Designing a minibinder against a Knr4/Smi1-like protein

The target is a Knr4/Smi1-like domain-containing protein from unclassified Candidatus Altiarchaeales.

Target sequence: MLAKKIDKKETKSPVVEIVHDPDESEDMINKHRLPGEICYYNPPLTFADKESGFKKFWMGYFINDKVPKIKYIIDGSKEDRWEKIESYISKLGDDAKNKIWGPKVLDNAPGWGFAILGADRNDKLAKIWLLDADKDSQNHPPIVFYVKNDRIIDHLYLLFINQYNALPDKKN

Starting binder sequence: SKSKLTPEQFDEISSALEDLLKNNDDESENVLDSLLKKYGVDDLEFFPILLEYFIKNKIKPKIQ

Co-folded model of the target and the binder:
């Protein structure tokens, strides 16, 4: 009975955190270290298309042997940025390169996106963001929300996988 | 967003989202799913509604 008052909080509602600093976002990802598949819906390419941003935000997934697969749905209008990112991944070696599934391509990408970490596992984390304009001068970093509620994440996964299966490949 | 939801419909979905986030159970999820079906909200429409809910209700950590 006493212990109930003390240890209740495994049932905590998902923490929603707003992250404006890329270093803070990296710390959040590193703390969770979720194994399993990652799904990326409309990721902001403007940070990862620079080597320093790639290293801070994405490289950790590609070098983590507990992440076997990363599915991508990307903004089709930003192919040149994706090609830079692919070049960075290729420098990490074939194991990293083979983690890429897709990318699938959006014709009219929305102003938002999300990622699901551990998408094929029970322990999941969603990152949800607004995209700034793809320009450096006038936009703040994306607002990022982190969600651990598995039922909300399952709804996001349904959106992701239905789009992934319906959208065209970037290449033939 | 120019979602097709009236403010009252958005408030209903927002309440269901809050309950689902709090309780994380089948009953709360069923309430949300029933509202989404009732108002014809598909997967692509759900995400911007969810995002608007977070913006309106979960940005408070910055405003202490």
């Amino acid at each position: 009975m006493l212990a109930k008052k003390i240890d209740k909080k495994e049932t905590k509602s998902p923490v929603v955190e707003i992250v404006h600093d890329p270093d803070e976002s990296e710390d959040m990802i590193n703390k969770h270290r979720l194994p399993g598949e990652i799904c990326y819906y409309n990721p902001p390419l403007t940070f990862a298309d620079k080597e320093s941003g790639f290293k801070k935000f994405w490289m950790g997934y590609f070098i983590n042997d507990k992440v076997p697969k990363i599915k991508y749905i990307i903004d089709g209008s930003k192919e040149d940025r994706w090609e830079k990112i692919e070049s960075y991944i290729s420098k990490l070696g074939d194991d990293a390169k083979n983690k890429i599934w897709g990318p699938k391509v959006l014709d009219n990408a929305p102003g938002w996106g999300f990622a699901i970490l551990g998408a094929d596992r029970n322990d999941k984390l969603a990152k949800i963001w607004l995209l700034d304009a793809d320009k450096d001068s006038q936009n703040h970093p994306p607002i990022v929300f982190y969600v651990k509620n598995d039922r909300i994440i399952d709804h996001l996964y349904l959106l992701f996988i239905n789009q992934y299966n319906a959208l065209p490949d970037k290449k033939n | 967003s120019k979602s097709k939801l009236t403010p009252e419909q958005f408030d209903e979905i927002s309440s269901a989202l809050e309950d689902l986030l709090k309780n994380n159970d089948d009953e709360s999820e069923n309430v949300l799913d029933s509202l989404l079906k009732k108002y014809g909200v598909d997967d692509l429409e759900f995400f911007p509604i969810l995002l608007e809910y977070f913006i309106k209700n979960k940005i408070k950590p910055k405003i202490q």

All structures and binding outcomes here are computed predictions, and none has been measured.

1. The binder's Leu20 lies against target Arg151 and Ile152, with a backbone hydrogen bond to Asn149. Its Asp25 grazes target Arg151, and its Leu44 rests on target Leu159 and Gln163. Would Leu20Met, Asp25Val and Leu44Met strengthen the grip? No, the predicted grip is far weaker, and the starting design remains the parent sequence. No reliable bound arrangement emerges. Flexible methionine may fit position 20 less snugly than leucine, but the three mutations cannot be separated.

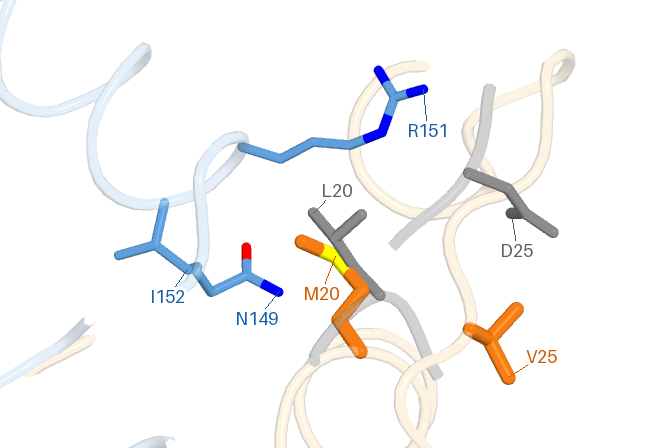
Leu20Met and Asp25Val near target Asn149, Arg151 and Ile152, with old side chains gray, new ones orange and target residues blue. Throughout, dashed lines are the polar contacts of just the one model drawn; the discussion ignores those that don't recur across predictions.

2. Binder Ser15 has no stable partner, while Asn24 hydrogen-bonds to target Arg151, which binder Leu20 also touches. How does a variant with Ser15Asp, Leu20Phe and Asn24Asp stack up against the parent sequence? It is predicted to fall far behind. Its position on the target is uncertain, so crowding by the larger ring at position 20 is only one possible cause.

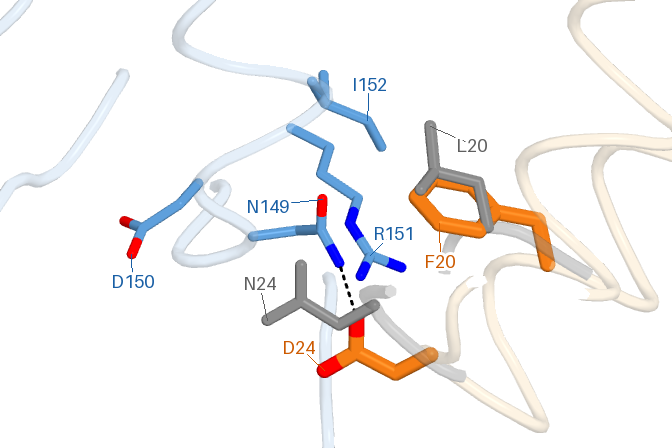
Leu20Phe and Asn24Asp beside target Asn149, Asp150, Arg151 and Ile152.

3. In the binder's third helix, Phe46 leans on target His155, and Phe47 sits among target Trp112, Phe114, Ile128, Leu156 and Leu159. Is Phe46Gln with Phe47Ser better, worse or a tie? Far worse, by prediction, with no convincing complex. Both mutations trade an aromatic ring for a polar group, which probably leaves a largely hydrophobic stretch of the target poorly covered.

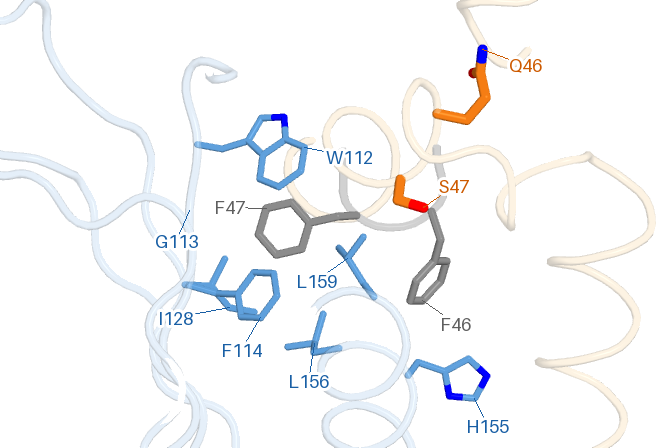
Phe47Ser and Phe46Gln, overlaid on the parent's pose, with target Trp112, Phe114, His155 and Leu159.

4. Binder Asp25 only brushes target Arg151, whereas binder Asp26 forms a salt bridge with it. Would Asp25Glu and Asp26Asn tighten binding? No, predicted binding weakens. Neither new residue keeps a steady contact. Binder Asp33 picks up a salt bridge to target Arg151, but binder Asn24 loses a hydrogen bond to that arginine, and binder Glu29 and Ile55 slip off target His155 and Phe145, respectively. Removing the charge at position 26 plausibly unsettles this network, though the longer side chain at 25 may contribute.

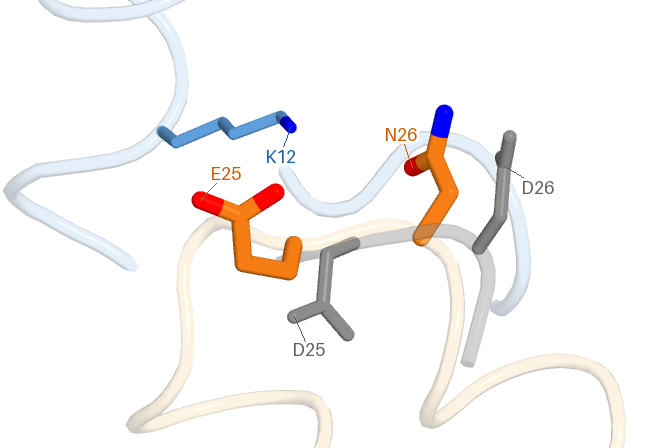
Asp26Asn and Asp25Glu near target Lys12, with the old binder overlaid on the new pose.

5. Binder Lys22 has a backbone hydrogen bond to target Ser13. The binder's Glu29 touches target His155 and pairs with target Arg151, and its Phe47 covers the hydrophobic patch around target Trp112. Where do Lys22Leu, Glu29Lys and Phe47Glu leave the design? Far behind the parent sequence in predicted binding, without a dependable docking position. Two likely penalties coincide: a positive charge facing arginine, and a negative charge on a surface that would strip away its water.

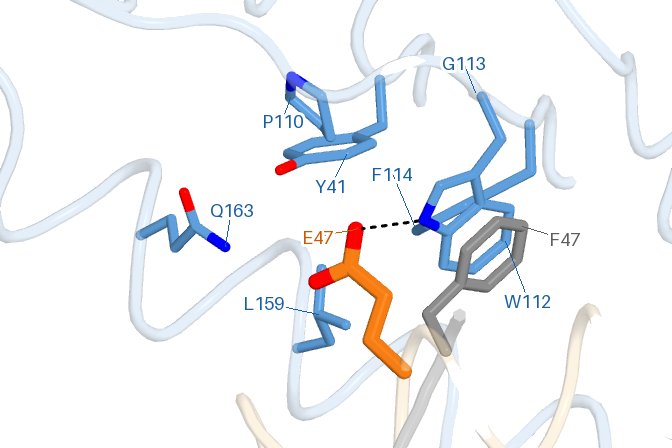
Phe47Glu with target Tyr41, Trp112, Phe114, Leu159 and Gln163.

6. Binder Asn24 and Glu29 both engage target Arg151, and binder Glu29 and Phe46 both touch target His155. Should a variant with Asn24Asp, Glu29Trp and Phe46Arg be called better, worse or a tie? The prediction is far worse, and no clear binding mode appears. Tryptophan cannot keep the salt bridge, and arginine puts a charge where a nonpolar ring sat, so either could be responsible.

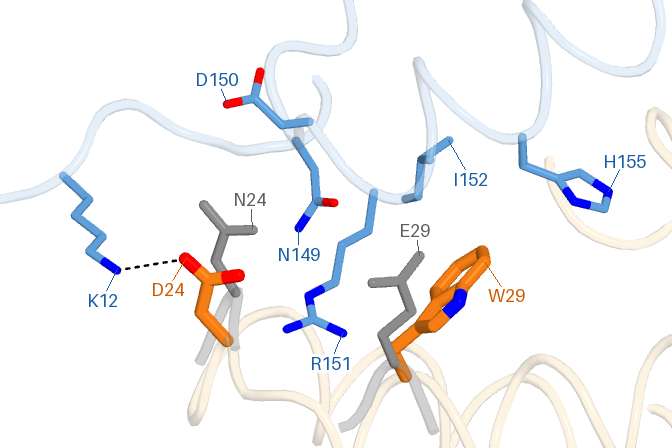
Asn24Asp and Glu29Trp with target Asn149, Arg151, Ile152 and His155.

7. The binder's Asp43 rests on target Leu159 and hydrogen-bonds to Asn162, while its Ile59, in a loop, touches target Ile18. Would Asp43Ala and Ile59Met improve the hold? No, the computed hold is far weaker, and the binder cannot be placed reliably. Alanine may be too small to cover the target helix, or methionine may suit target Ile18 less well than a branched side chain does.

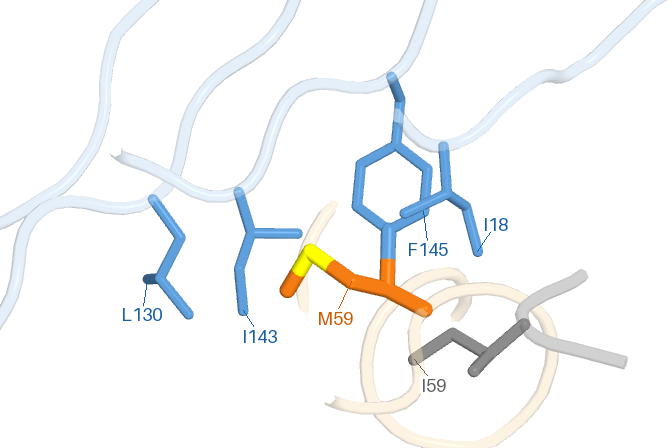
Ile59Met near target Ile18, Leu130, Ile143 and Phe145.

8. Binder Leu50 meets target Ile152, and binder Lys58 lies along target Val16. How does Leu50Tyr with Lys58Gln compare with the parent sequence? It trails far behind in the prediction, leaving no trustworthy contacts to inspect. A reasonable guess is that tyrosine is too bulky and polar for the space beside Ile152, although the mutation at 58 may also cost something.

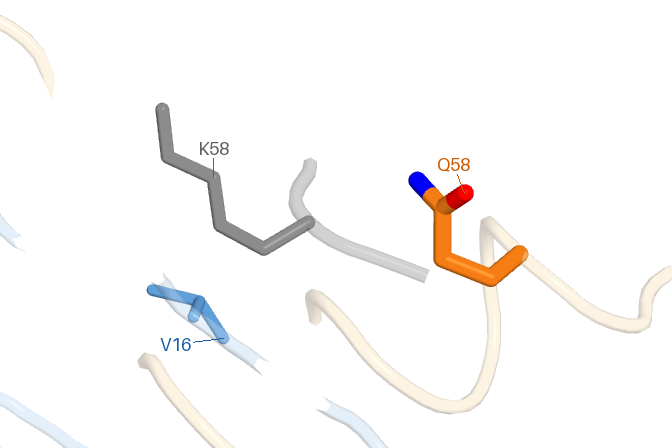
Lys58Gln beside target Val16, with the variant overlaid on the parent's pose.

9. In the binder's first helix, Leu17 just reaches target Ile152. Binder Leu21 sits against target Asn149 and Ile152, with a backbone hydrogen bond to Ser13. Are Leu17Phe and Leu21Tyr together better, worse or a tie? Predicted binding is far worse, and the complex is poorly defined. Two aromatic rings a helical turn apart may prevent this helix from seating closely.

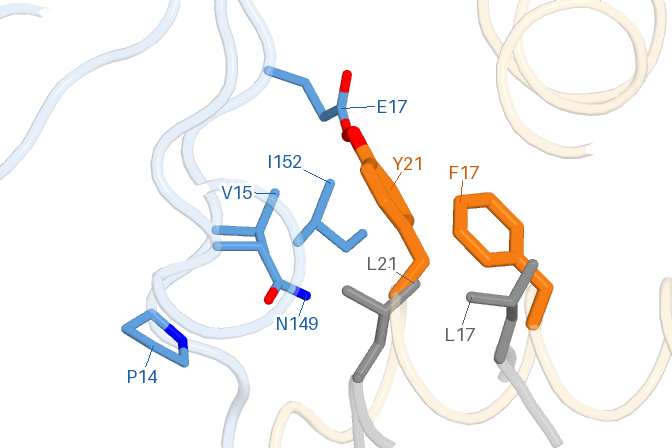
Leu21Tyr and Leu17Phe with target Pro14, Val15, Asn149 and Ile152.

10. Binder Leu21 covers target Asn149 and Ile152, binder Phe46 touches target His155, and binder Lys62 has no lasting contact. Would Leu21Ser, Phe46Tyr and Lys62Gln strengthen binding? No, binding is expected to weaken greatly, and the model settles on no firm arrangement. Serine probably gives up leucine's hydrophobic contact, though the added hydroxyl at position 46 could also interfere.

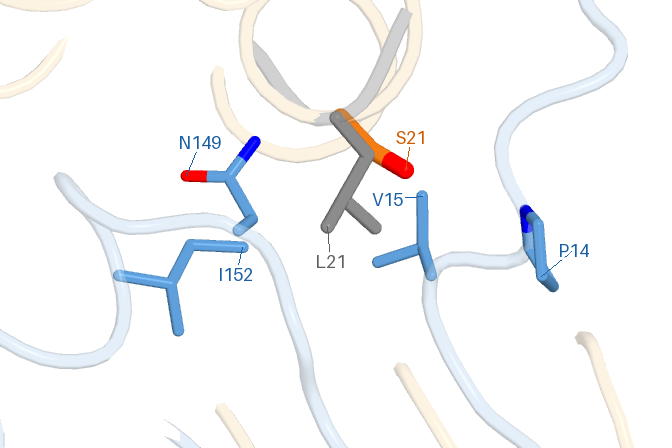
Leu21Ser beside target Pro14, Val15, Asn149 and Ile152.

11. The binder's Leu21, Asp43 and Lys58 touch separate parts of the target, around Ile152, Leu159 and Val16, respectively. How does a variant with Leu21Trp, Asp43Thr and Lys58Tyr measure up? It is predicted to lag far behind the parent sequence, with no credible placement. Tyrosine, serine and tryptophan at position 21 all appear in losing variants, suggesting a preference for a medium aliphatic side chain, but each comes with other mutations.

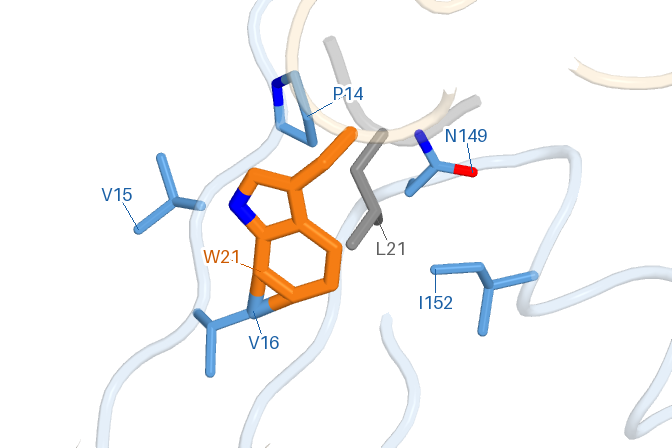
Leu21Trp among target Pro14, Val15, Val16, Asn149 and Ile152.

12. Binder Asn24 hydrogen-bonds to target Arg151, binder Asp43 contacts target Leu159 and Asn162, and binder Lys62 has no regular partner. Is the combination of Asn24Asp, Asp43Glu and Lys62Glu better, worse or a tie? It is predicted to be better, and it becomes the parent sequence. Asp24 keeps the backbone hydrogen bond and forms a salt bridge with Arg151. Glu43 retains its predecessor's contacts, Glu62 stays free, and binder Ile55 eases away from target Phe145. The new charge pair is a plausible source of the gain, but it is not tested alone, and Asn24Asp does not rescue variants 2 and 6.

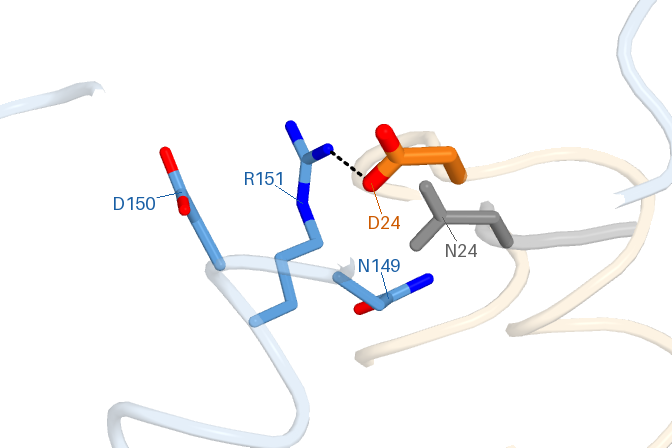
Asn24Asp with target Asn149, Asp150 and Arg151.

13. In the new parent sequence, Lys22 skims target Thr11, and Ile55 lightly touches target Leu130 and Phe145. Would Lys22Phe and Ile55Lys firm up the grip? No, the modelled grip is far weaker. Neither new side chain holds a contact, and the binder shifts, bringing its Pro61 against target Ile143 and Phe145. Lysine may be unwelcome beside these hydrophobic strand residues, though the new phenylalanine could also drive the shift.

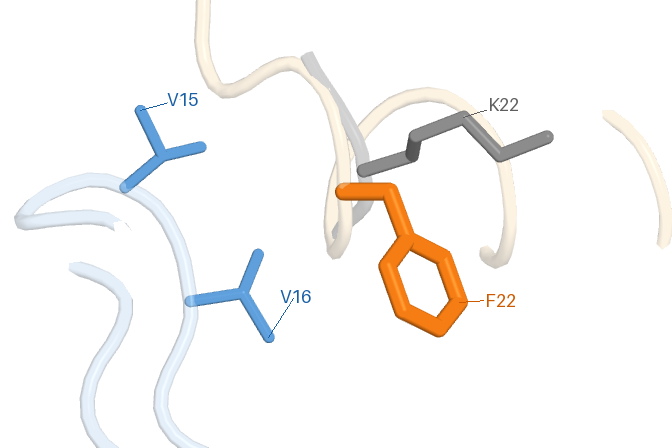
Lys22Phe near target Val15 and Val16, with the old binder overlaid on the new pose.

14. Binder Leu20 lies against target Arg151 and Ile152, binder Lys22 grazes target Thr11, and binder Glu29 contacts target Arg151 and His155. How do Leu20Phe, Lys22Val and Glu29Leu fare against the parent sequence? They fall far behind in predicted binding, and the docking is unresolved. Leucine cannot supply glutamate's salt bridge, and phenylalanine may again crowd position 20.

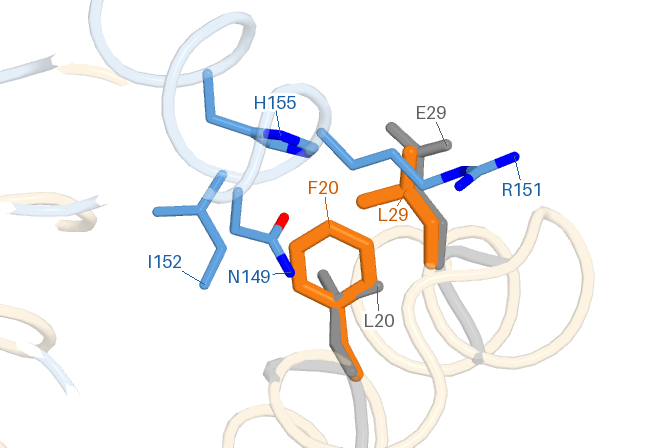
Leu20Phe and Glu29Leu, overlaid on the parent's pose, with target Asn149, Arg151, Ile152 and His155.

15. Binder Phe54 spans the target's strand residues Ile128, Phe145 and Val147, while binder Leu20 covers target Arg151 and Ile152. Is Leu20Asn with Phe54Leu better, worse or a tie? The computed result is far worse, with no well-defined complex. Both mutations reduce nonpolar surface, so the first and third helices may each lose a foothold.

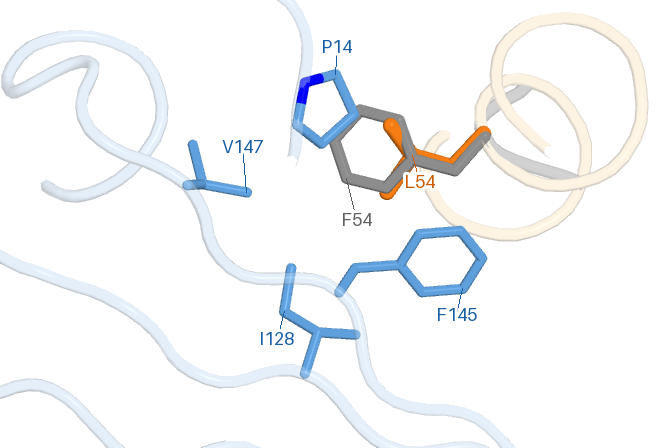
Phe54Leu, overlaid on the parent's pose, with target Pro14, Ile128, Phe145 and Val147.

16. Binder Leu44 rests on target Leu159 and Gln163, and binder Phe47 reaches target Trp112, Phe114, Ile128, Leu156 and Leu159. Would Leu44Gln and Phe47Val strengthen binding? Yes, predicted binding strengthens, and both mutations join the parent sequence. Gln44 only skims the target, and Val47 keeps just Trp112. However, binder Leu51 now reaches target Ile128, and binder Ile55 returns to target Phe145. Valine, smaller than phenylalanine but more hydrophobic than the serine and glutamate tried earlier, may let the helix settle onto the strands. Gln44 could share the credit.

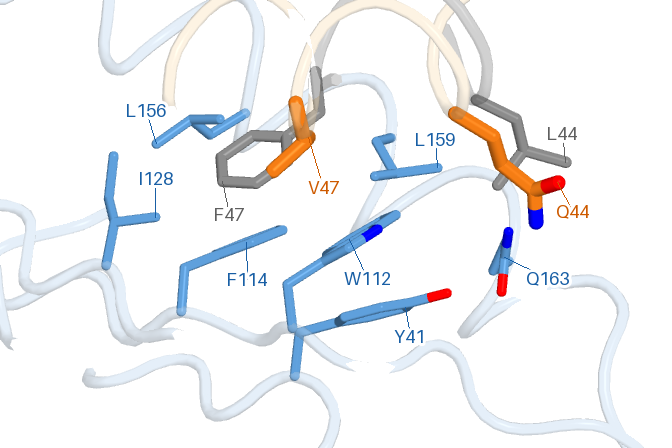
Phe47Val and Leu44Gln with target Trp112, Phe114, Ile128, Leu159 and Gln163.

17. Binder Glu43 now lies across target Leu158 and Leu159 and hydrogen-bonds to Asn162, and binder Ile59 touches target Ile18. How does Glu43Tyr with Ile59Pro stack up? It is predicted to be roughly level, so the parent sequence stays. Tyr43 covers both leucines without the hydrogen bond, Pro59 hardly reaches Ile18, and binder Leu21 loses contact with target Val15. The contacts do not explain why these losses cost so little, though the ring's broad surface may compensate.

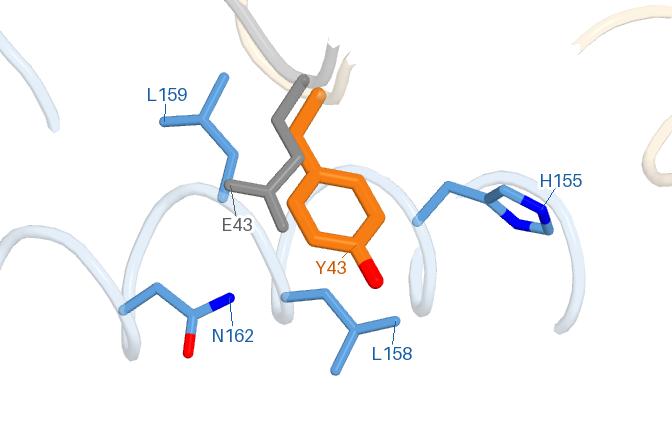
Glu43Tyr beside target His155, Leu158, Leu159 and Asn162.

18. Binder Glu43 engages target Leu158, Leu159 and Asn162, binder Pro48 sits on target Trp112, and binder Phe54 covers target Val16, Phe145 and Val147. Are Glu43Asp, Pro48Glu and Phe54Leu better, worse or a tie? They are predicted to be far worse and are not kept. Asp43 retains only Leu159, Leu54 loses Val147, and Glu48 still touches Trp112. Binder Asp24 gains a hydrogen bond to target Asn149, while binder Glu29 leaves target His155. Shorter side chains probably thin the interface, and a charge against tryptophan may add to the cost.

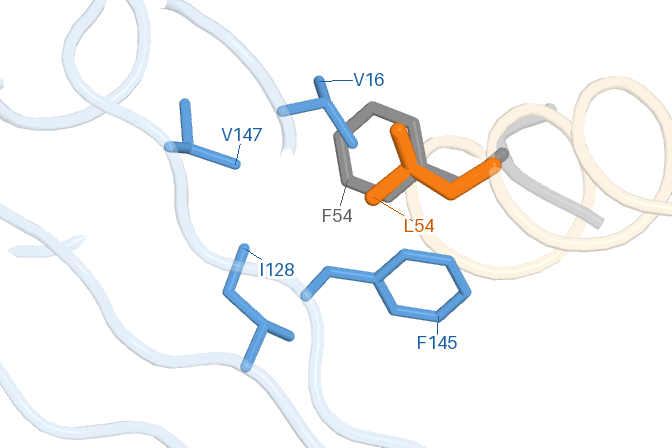
Phe54Leu among target Val16, Ile128, Phe145 and Val147.

The best design is variant 16, which carries Asn24Asp, Asp43Glu, Leu44Gln, Phe47Val and Lys62Glu. Its interface is modelled with confidence, and its predicted binding is far better than that of the starting design.

Final binder sequence: SKSKLTPEQFDEISSALEDLLKNDDDESENVLDSLLKKYGVDEQEFVPILLEYFIKNKIKPEIQ

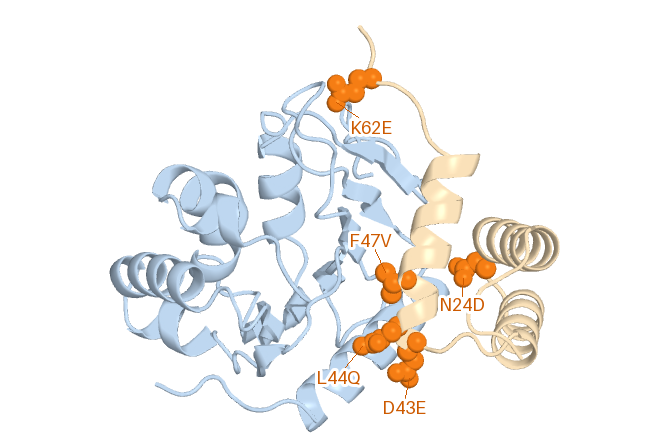
The whole final complex, with the target pale blue, the binder pale orange and side chains that differ from the start as orange spheres.

Against this target, the predictions favor an acidic cluster beside a closely fitted hydrophobic face. Binder Asp24, Asp26 and Glu29 form salt bridges with target Arg151, and binder Asp33 hydrogen-bonds to target His155. Leucines at binder positions 20, 21 and 50 surround target Ile152.

Along the binder's third helix, the favored side chains are compact and nonpolar at 47 and 48 against target Trp112, phenylalanine at 46 against target His155, and hydrophobic at 51, 54 and 55 around target Phe145, with the ring kept at 54. Position 43 appears to suit a side chain long enough to cover target Leu158 and Leu159, while 44 can be polar.

The predictions disfavor removing acids near target Arg151, putting aromatic or small polar residues in place of the three leucines, and introducing charges at binder positions 47, 48 or 55. Because every variant combines mutations, each of these preferences remains an inference.